# Side-chain swaps in a nanobody against a DUF2007 protein

The starting design was a 125-residue nanobody (VHH) for which the model found no reliable placement on the target, a DUF2007 domain-containing protein from Clostridia incertae sedis. All structures and outcomes here came from a structural model, so they are plausible predictions that have not been checked by experiment.

Target sequence, possibly a single domain of the protein: MLYCPRCSLLAEGTCPQCGGKVREPRENDPVLFARTDALHAAMLEPLLEEEQIPSSRGATVGAAFAMDGGMPMEEIRLYVPYGAYARALELLETIEGAPADEP

Starting nanobody: QVQLVESGGGSVQAGGSLRLSCAASGNTDDVVGMGWFRQGPGKEREGVASIGLRPELMYYTDSVKGRFTISQDNAKNTIYLQMNSLKPEDTAMYFCAGQDYDGEFSLSPPNYSYWGRGTQVTVSS

The predicted pose of the binder on its target:
Amino acid sequence: MLYCPRCSLLAEGTCPQCGGKVREPRENDPVLFARTDALHAAMLEPLLEEEQIPSSRGATVGAAFAMDGGMPMEEIRLYVPYGAYARALELLETIEGAPADEP
Amino acid sequence: QVQLVESGGGSVQAGGSLRLSCAASGNTDDVVGMGWFRQGPGKEREGVASIGLRPELMYYTDSVKGRFTISQDNAKNTIYLQMNSLKPEDTAMYFCAGQDYDGEFSLSPPNYSYWGRGTQVTVSS
Repeated sequence: MLYCPRCSLLAEGTCPQCGGKVREPRENDPVLFARTDALHAAMLEPLLEEEQIPSSRGATVGAAFAMDGGMPMEEIRLYVPYGAYARALELLETIEGAPADEP
Repeated sequence: QVQLVESGGGSVQAGGSLRLSCAASGNTDDVVGMGWFRQGPGKEREGVASIGLRPELMYYTDSVKGRFTISQDNAKNTIYLQMNSLKPEDTAMYFCAGQDYDGEFSLSPPNYSYWGRGTQVTVSS
């Protein structure tokens, strides 16, 4: 697993977005871990904060214009430091994979 | 090939505020992150705040949390450091720094390839 520092993406070879060079990911590199909606982002961000995992939202294409009162089906991209990537994916699965079920 | 120019330094009384600016020029597409560092008298250069530019991810050293805010203006290739509630301990030469694609996003100076000349901040008791 490699990393594109320009696009903040994990990649197997060259960056799938920009075609640029990649390197080994490092603990503090910001990595895209989720493409989700506003509801799931609002649920996920507090869970990340509770575990002291900093997170950020990336801008979507036309984000400022898409939010002016049109249909709000805008995709939200969430980023975490690579060191927290596996845990962030676990939290994402918990939110997306189950209604409030007690196993 | 990347030039960083700091501005906004000066002298203030304790409790005061300053806003530092750092404009980047040249091959700025090679810059993936930026940060502010400082070096006080007789001390080693230390990280103050860092910002990932795409996406915007910000880290602060503990001694400035809640008082300093790093930000960016992508349209101007410029980052800022808003410094509030300044203390005499904040007196230092402040440097802007930039990361190329090889640097890890961090507050550690070795991860930064481009450096400005610095701007002096002096906080009087």

Residues are numbered sequentially along each chain, without an antibody numbering scheme. Each trial was made on the current lead, meaning the best design up to that point, and compared with it.

## Trial 1: Asp102 to Trp, Glu104 to Gln, Phe105 to Gly

For these three CDR3 swaps, the model expected binding to fall. They removed two negative charges and exchanged an aromatic ring at one position for a larger one at another. Neither design had a dependable pose, so contacts could not explain the drop, and the starting design remained the lead.

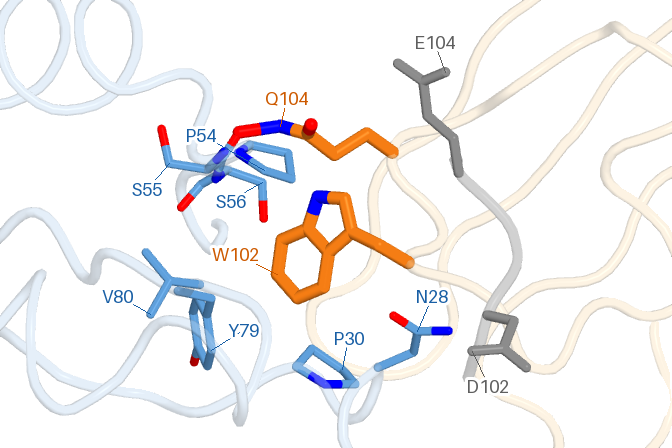
Asp102 to Trp and Glu104 to Gln are shown near target Asn28, Pro30 and Tyr79, with the old binder laid onto the new pose, old side chains gray, new ones orange and target residues blue. The close-ups each come from a single predicted structure, whose polar contacts are dashed; the text counts only contacts that most of the models share.

## Trial 2: Gly52 to Arg

With Gly52 to Arg in CDR2, predicted affinity rose, and this variant became the lead. The nanobody now had a defined pose, in which Arg52 formed a salt bridge with target Asp29 but also lay near the like-charged target Arg23. The long side chain probably supplied an anchor that glycine could not, outweighing any repulsion.

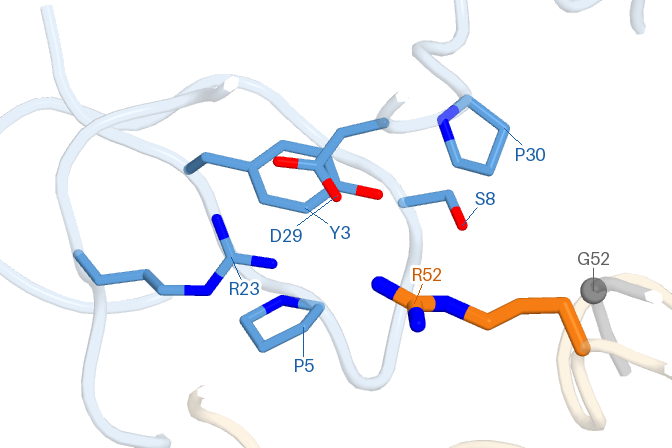
Gly52 to Arg is shown with target Tyr3, Arg23, Asp29 and Pro30.

## Trial 3: Leu57 to His

Leu57 to His in CDR2 was predicted to be strongly destabilizing for binding and was dropped. Leucine had rested against target Pro30, whereas with histidine the model could no longer place the nanobody reliably. A flat, polar ring was probably a poor substitute for an aliphatic chain against the nonpolar proline.

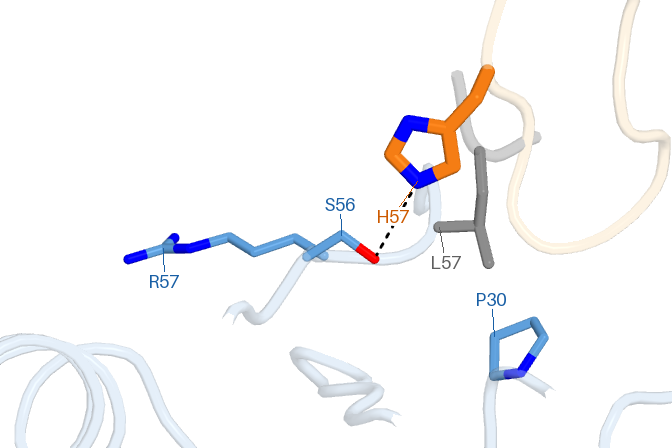
Leu57 to His is shown beside target Pro30, Ser56 and Arg57.

## Trial 4: Asp102 to Ser

Predicted affinity for Asp102 to Ser stayed about the same, so the lead did not change. Both residues hydrogen-bonded to target Arg26 through their own backbone, which likely explained why the carboxylate was dispensable. Binder Arg52 also gained a hydrogen bond to the backbone of target Pro5, without evident benefit.

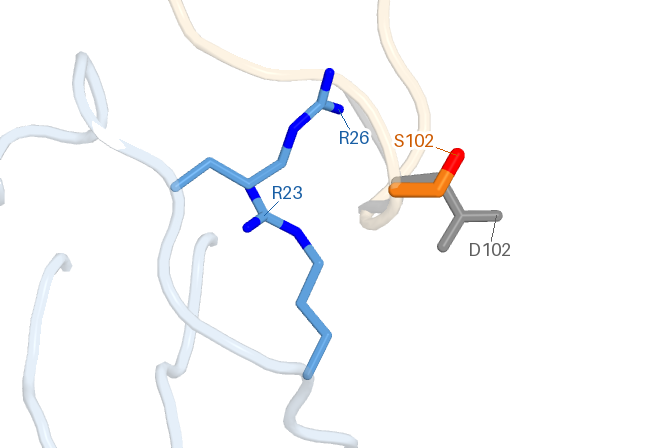
Asp102 to Ser is shown with target Arg23 and Arg26.

## Trial 5: Gly103 to Asn

For Gly103 to Asn in CDR3, the model expected binding to hold, and the swap was not kept. The backbone hydrogen bond to target Arg23 survived, and the new amide found no partner. Elsewhere, binder Pro55 met target Cys7 and the backbone of binder Phe105 bonded to target Asp29, with little net effect.

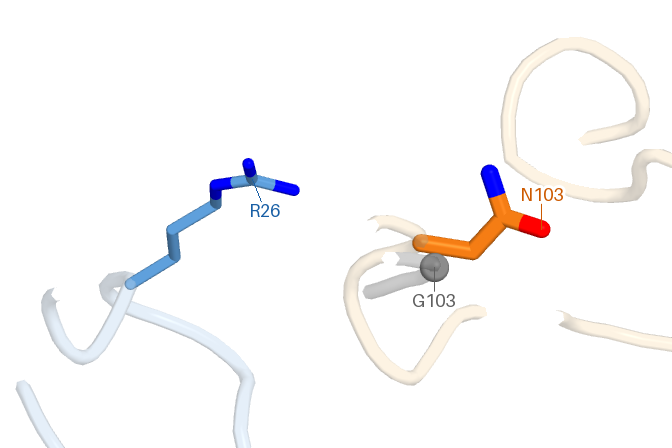
Gly103 to Asn is shown next to target Arg26.

## Trial 6: Arg52 to Gln, Leu57 to Val, Phe105 to Tyr

With these three swaps, modelled affinity fell sharply, and none was retained. Binder Arg52 had paired with target Asp29, while Leu57 and Phe105 had both leaned on target Pro30. The variant had no trustworthy pose. Losing a charge, shortening one nonpolar side chain and adding a hydroxyl to another could each have contributed.

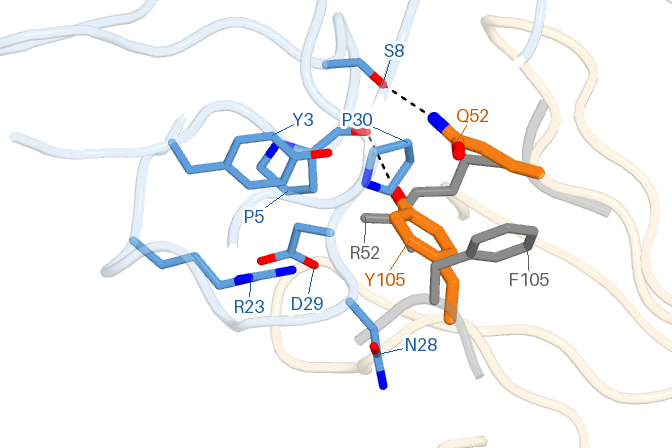
Arg52 to Gln and Phe105 to Tyr are shown with target Arg23, Asp29 and Pro30.

## Trial 7: Leu57 to Ile

Leu57 to Ile came out as stabilizing for predicted binding and gave a new lead. Leucine had contacted only target Pro30, while isoleucine also reached target Ser56 and Tyr79. The backbone of binder Phe105 gained a hydrogen bond to target Asp29 too. The two isomers are equally large, so shape probably made the difference, with isoleucine's earlier branch fitting this surface better.

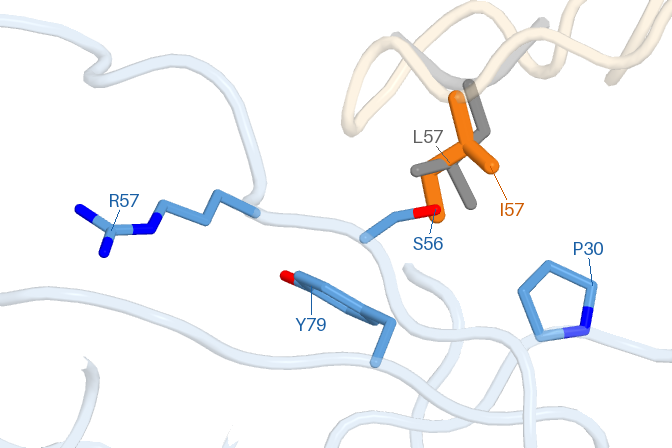
Leu57 to Ile is shown among target Pro30, Ser56, Arg57 and Tyr79.

## Trial 8: Gly103 to Leu

Predicted affinity for Gly103 to Leu went down, and the lead kept its glycine. The backbone hydrogen bond to target Arg23 was present before and after, and leucine added no contact. The contacts left this loss unexplained.

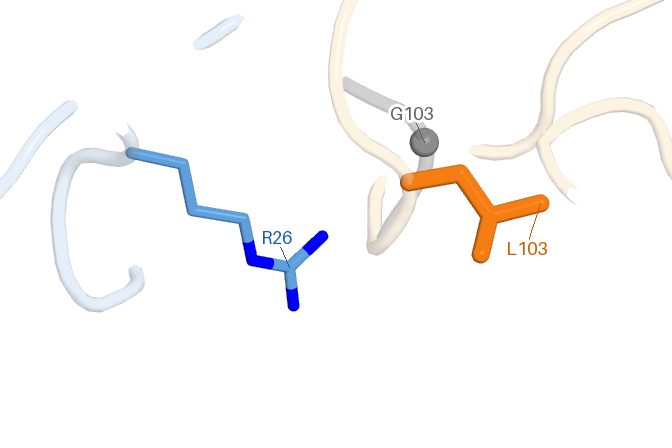
Gly103 to Leu is shown next to target Arg26.

## Trial 9: Phe105 to Asn

For Phe105 to Asn, the model expected binding to fall steeply, so phenylalanine stayed. It had covered target Pro30 and made a backbone hydrogen bond to target Asp29, but asparagine held no lasting contact. Binder Glu104 also lost its packing and hydrogen bonds with target Asn28, which a new salt bridge from binder Asp102 to target Arg26 did not offset. The phenyl ring likely held this stretch of CDR3 against the target.

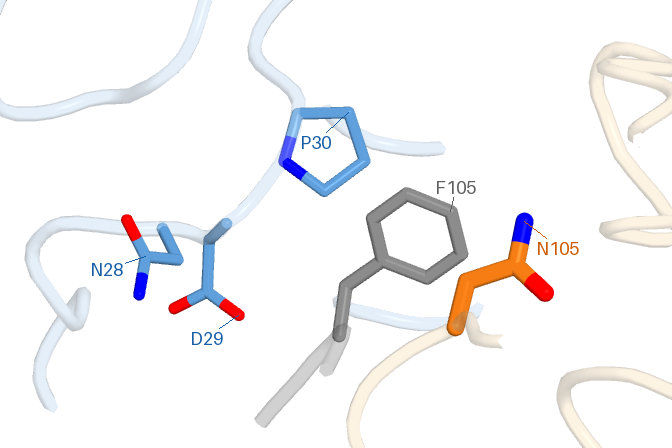
Phe105 to Asn is shown with target Asn28, Asp29 and Pro30.

## Trial 10: Asp102 to Gly, Phe105 to His, Asn111 to Gly

With this set of CDR3 swaps, computed affinity fell, and the lead stood. Gly102 preserved the backbone bond to target Arg26, while position 111 lost its faint contact with that residue. His105 gave up target Asp29 and Pro30 and only grazed target Asn28. Binder Ile57 left target Tyr79, and the backbone of binder Arg54 gained a bond to target Ser8. Losing phenylalanine was a plausible cause, though it was not isolated here.

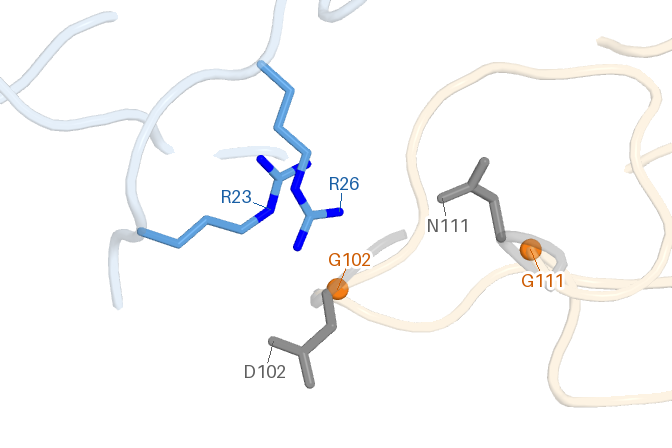
Asp102 to Gly and Asn111 to Gly are shown with target Arg23 and Arg26.

## Trial 11: Glu56 to Gly

Glu56 to Gly in CDR2 was predicted to stabilize binding and was carried forward. Glutamate had only brushed target Arg57, and glycine made no persistent contact. However, the neighboring binder Pro55 gained a backbone-to-backbone hydrogen bond with target Ala59. Glycine's flexibility may have let the loop settle into that position.

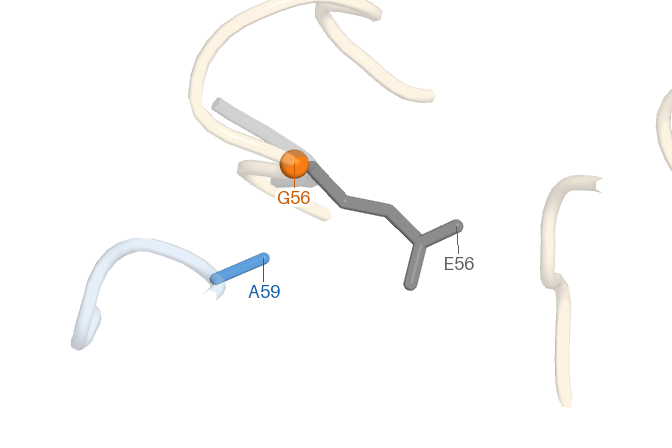
Glu56 to Gly is shown near target Ala59.

## Trial 12: Asp30 to Asn

Predicted affinity for Asp30 to Asn in CDR1 was essentially unchanged, and the swap was left out. Neither residue engaged the target consistently, so removing the charge probably had little to act on.

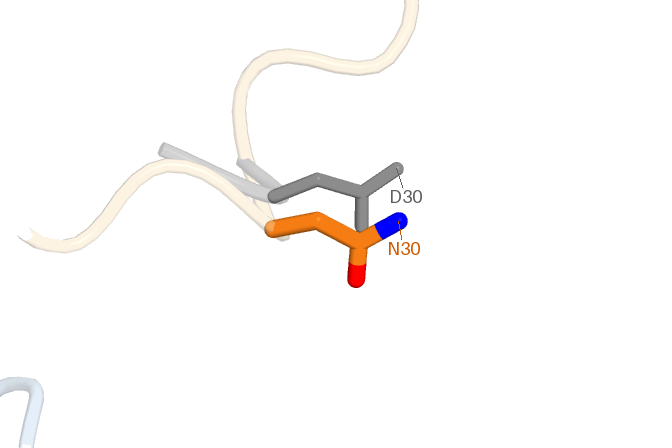
Asp30 to Asn is shown with no target residue close enough to draw.

## Trial 13: Glu104 to Met

For Glu104 to Met, the model expected a large fall in binding, and glutamate was retained. Both side chains lay against target Arg26 and Asn28, but only glutamate hydrogen-bonded to Asn28, reaching both its side chain and its backbone. The backbone bond from binder Phe105 to target Asp29 disappeared as well. Filling the space was apparently not enough without the carboxylate's hydrogen bonds.

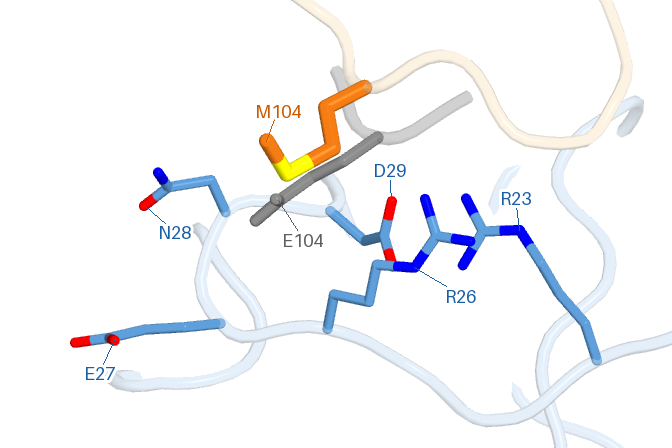
Glu104 to Met is shown with target Arg26, Asn28 and Asp29.

## Trial 14: Tyr101 to Glu

With Tyr101 to Glu in CDR3, predicted affinity stayed level, leaving the lead as it was. Tyrosine had packed against target Pro5 and Lys21. Glutamate replaced that packing with a salt bridge to target Arg6 and kept the backbone hydrogen bond to target Arg23. The gain and loss appeared to cancel.

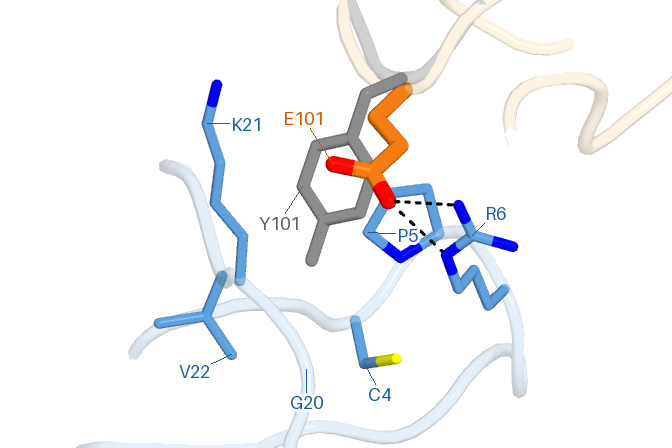
Tyr101 to Glu is shown with target Pro5, Arg6 and Lys21.

## Trial 15: Tyr101 to Glu, Gly103 to Leu, Leu107 to Met

Together, these CDR3 swaps were predicted to stabilize binding, and all three entered the lead. Glu101 lost tyrosine's contact with target Lys21 and paired with target Arg6, this time staying against target Pro5. Positions 101 and 103 kept their backbone bonds to target Arg23, and neither Leu107 nor Met107 made a stable contact.

Binder Arg52 traded its salt bridge with target Asp29 for a hydrogen bond to target Tyr3. Binder Ile57 left target Ser56, and the binder's own Asp29 lost a backbone bond to target Arg6. In the predictions, Glu101 alone had been neutral and Leu103 alone harmful on an earlier lead, while Met107 was never tried alone. No single swap could take the credit.

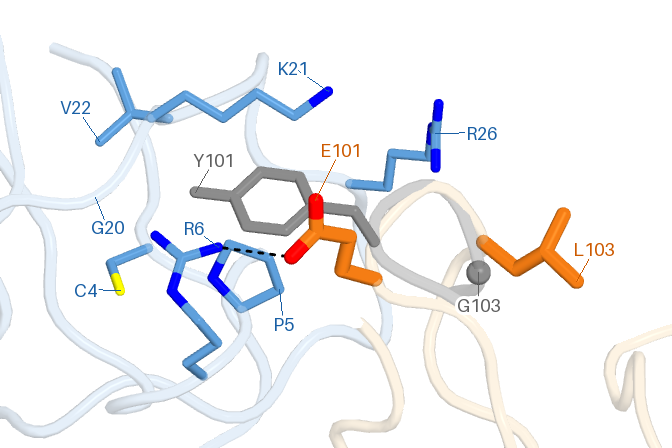
Tyr101 to Glu and Gly103 to Leu are shown with target Pro5, Arg6, Lys21 and Arg26.

## Trial 16: Glu104 to Gly

Predicted affinity for Glu104 to Gly dropped sharply, and the swap was discarded. Glycine could supply neither the packing against target Arg26 and Asn28 nor the hydrogen bonds to Asn28, and the pose became uncertain. Like the methionine result, this suggested that the glutamate side chain was an anchor.

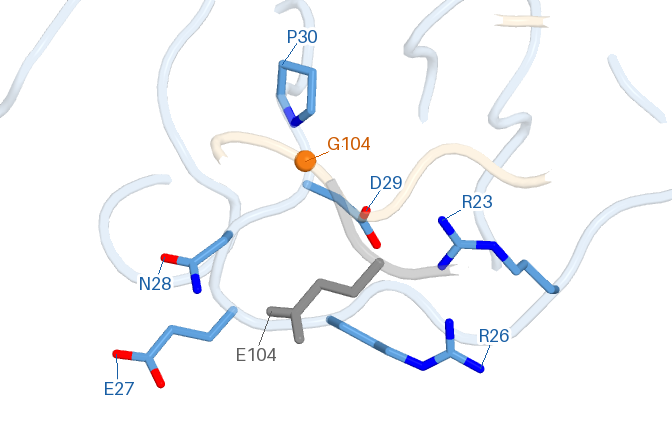
Glu104 to Gly is shown laid onto the earlier design's pose, near target Arg26, Asn28 and Asp29.

## Trial 17: Asp30 to Asn

For Asp30 to Asn on the updated lead, the model again expected binding to hold, and aspartate stayed. The position still had no regular contact with the target in either form.

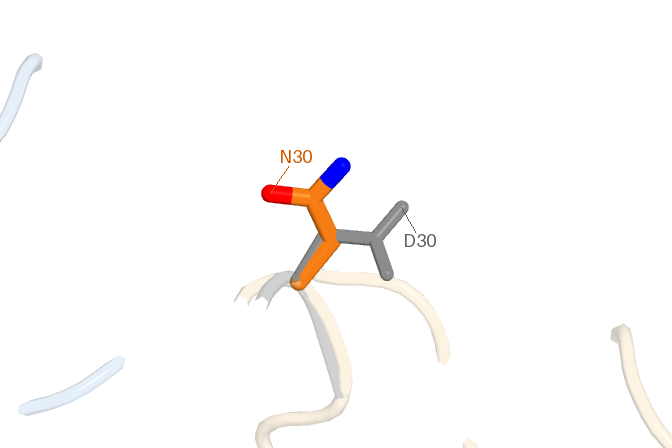
Asp30 to Asn is shown, again with no target residue near enough to draw.

## The final design and what this target wants

The best design came from trial 15 and carried Gly52 to Arg, Glu56 to Gly, Leu57 to Ile, Tyr101 to Glu, Gly103 to Leu and Leu107 to Met. Its predicted binding was far better than the start's, with a confidently modelled interface.

Final nanobody: QVQLVESGGGSVQAGGSLRLSCAASGNTDDVVGMGWFRQGPGKEREGVASIRLRPGIMYYTDSVKGRFTISQDNAKNTIYLQMNSLKPEDTAMYFCAGQDEDLEFSMSPPNYSYWGRGTQVTVSS

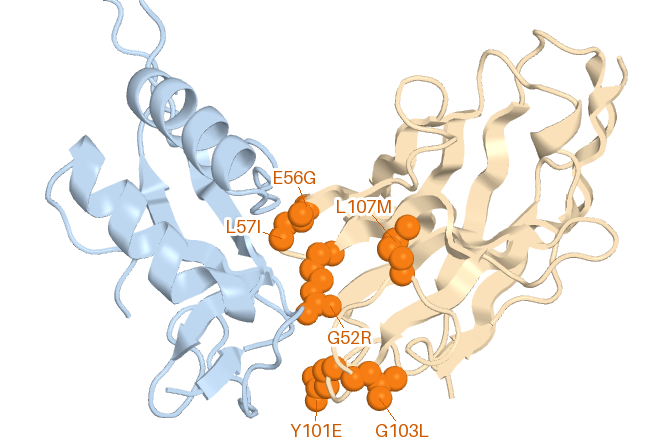
The whole final complex is shown with the target pale blue, the binder pale orange and the side chains that differ from the start as orange spheres.

The predictions favored nonpolar cover for target Pro30, supplied by binder Phe105 and by Ile57, which also reached target Tyr79. Beside this patch, they favored glutamate at binder position 104 to hydrogen-bond with target Asn28. In CDR2, they favored Arg52, which ended up bonded to target Tyr3 and resting on Pro30, and a glycine at 56 next to Pro55, which contacted target Ala59 and Tyr79.

Binder positions 101 to 103 held target Arg23 and Arg26 through backbone hydrogen bonds and accepted some side-chain changes, though leucine at 103 was favored only in combination. Target Pro5 and Arg6 formed a further patch, met by binder Val32 and Glu101, with Arg54 also lying against Arg6.

The swaps to avoid, according to the predictions, were those that put a polar side chain against target Pro30, such as His57 or Asn105, and those that stripped the hydrogen-bonding carboxylate from binder position 104.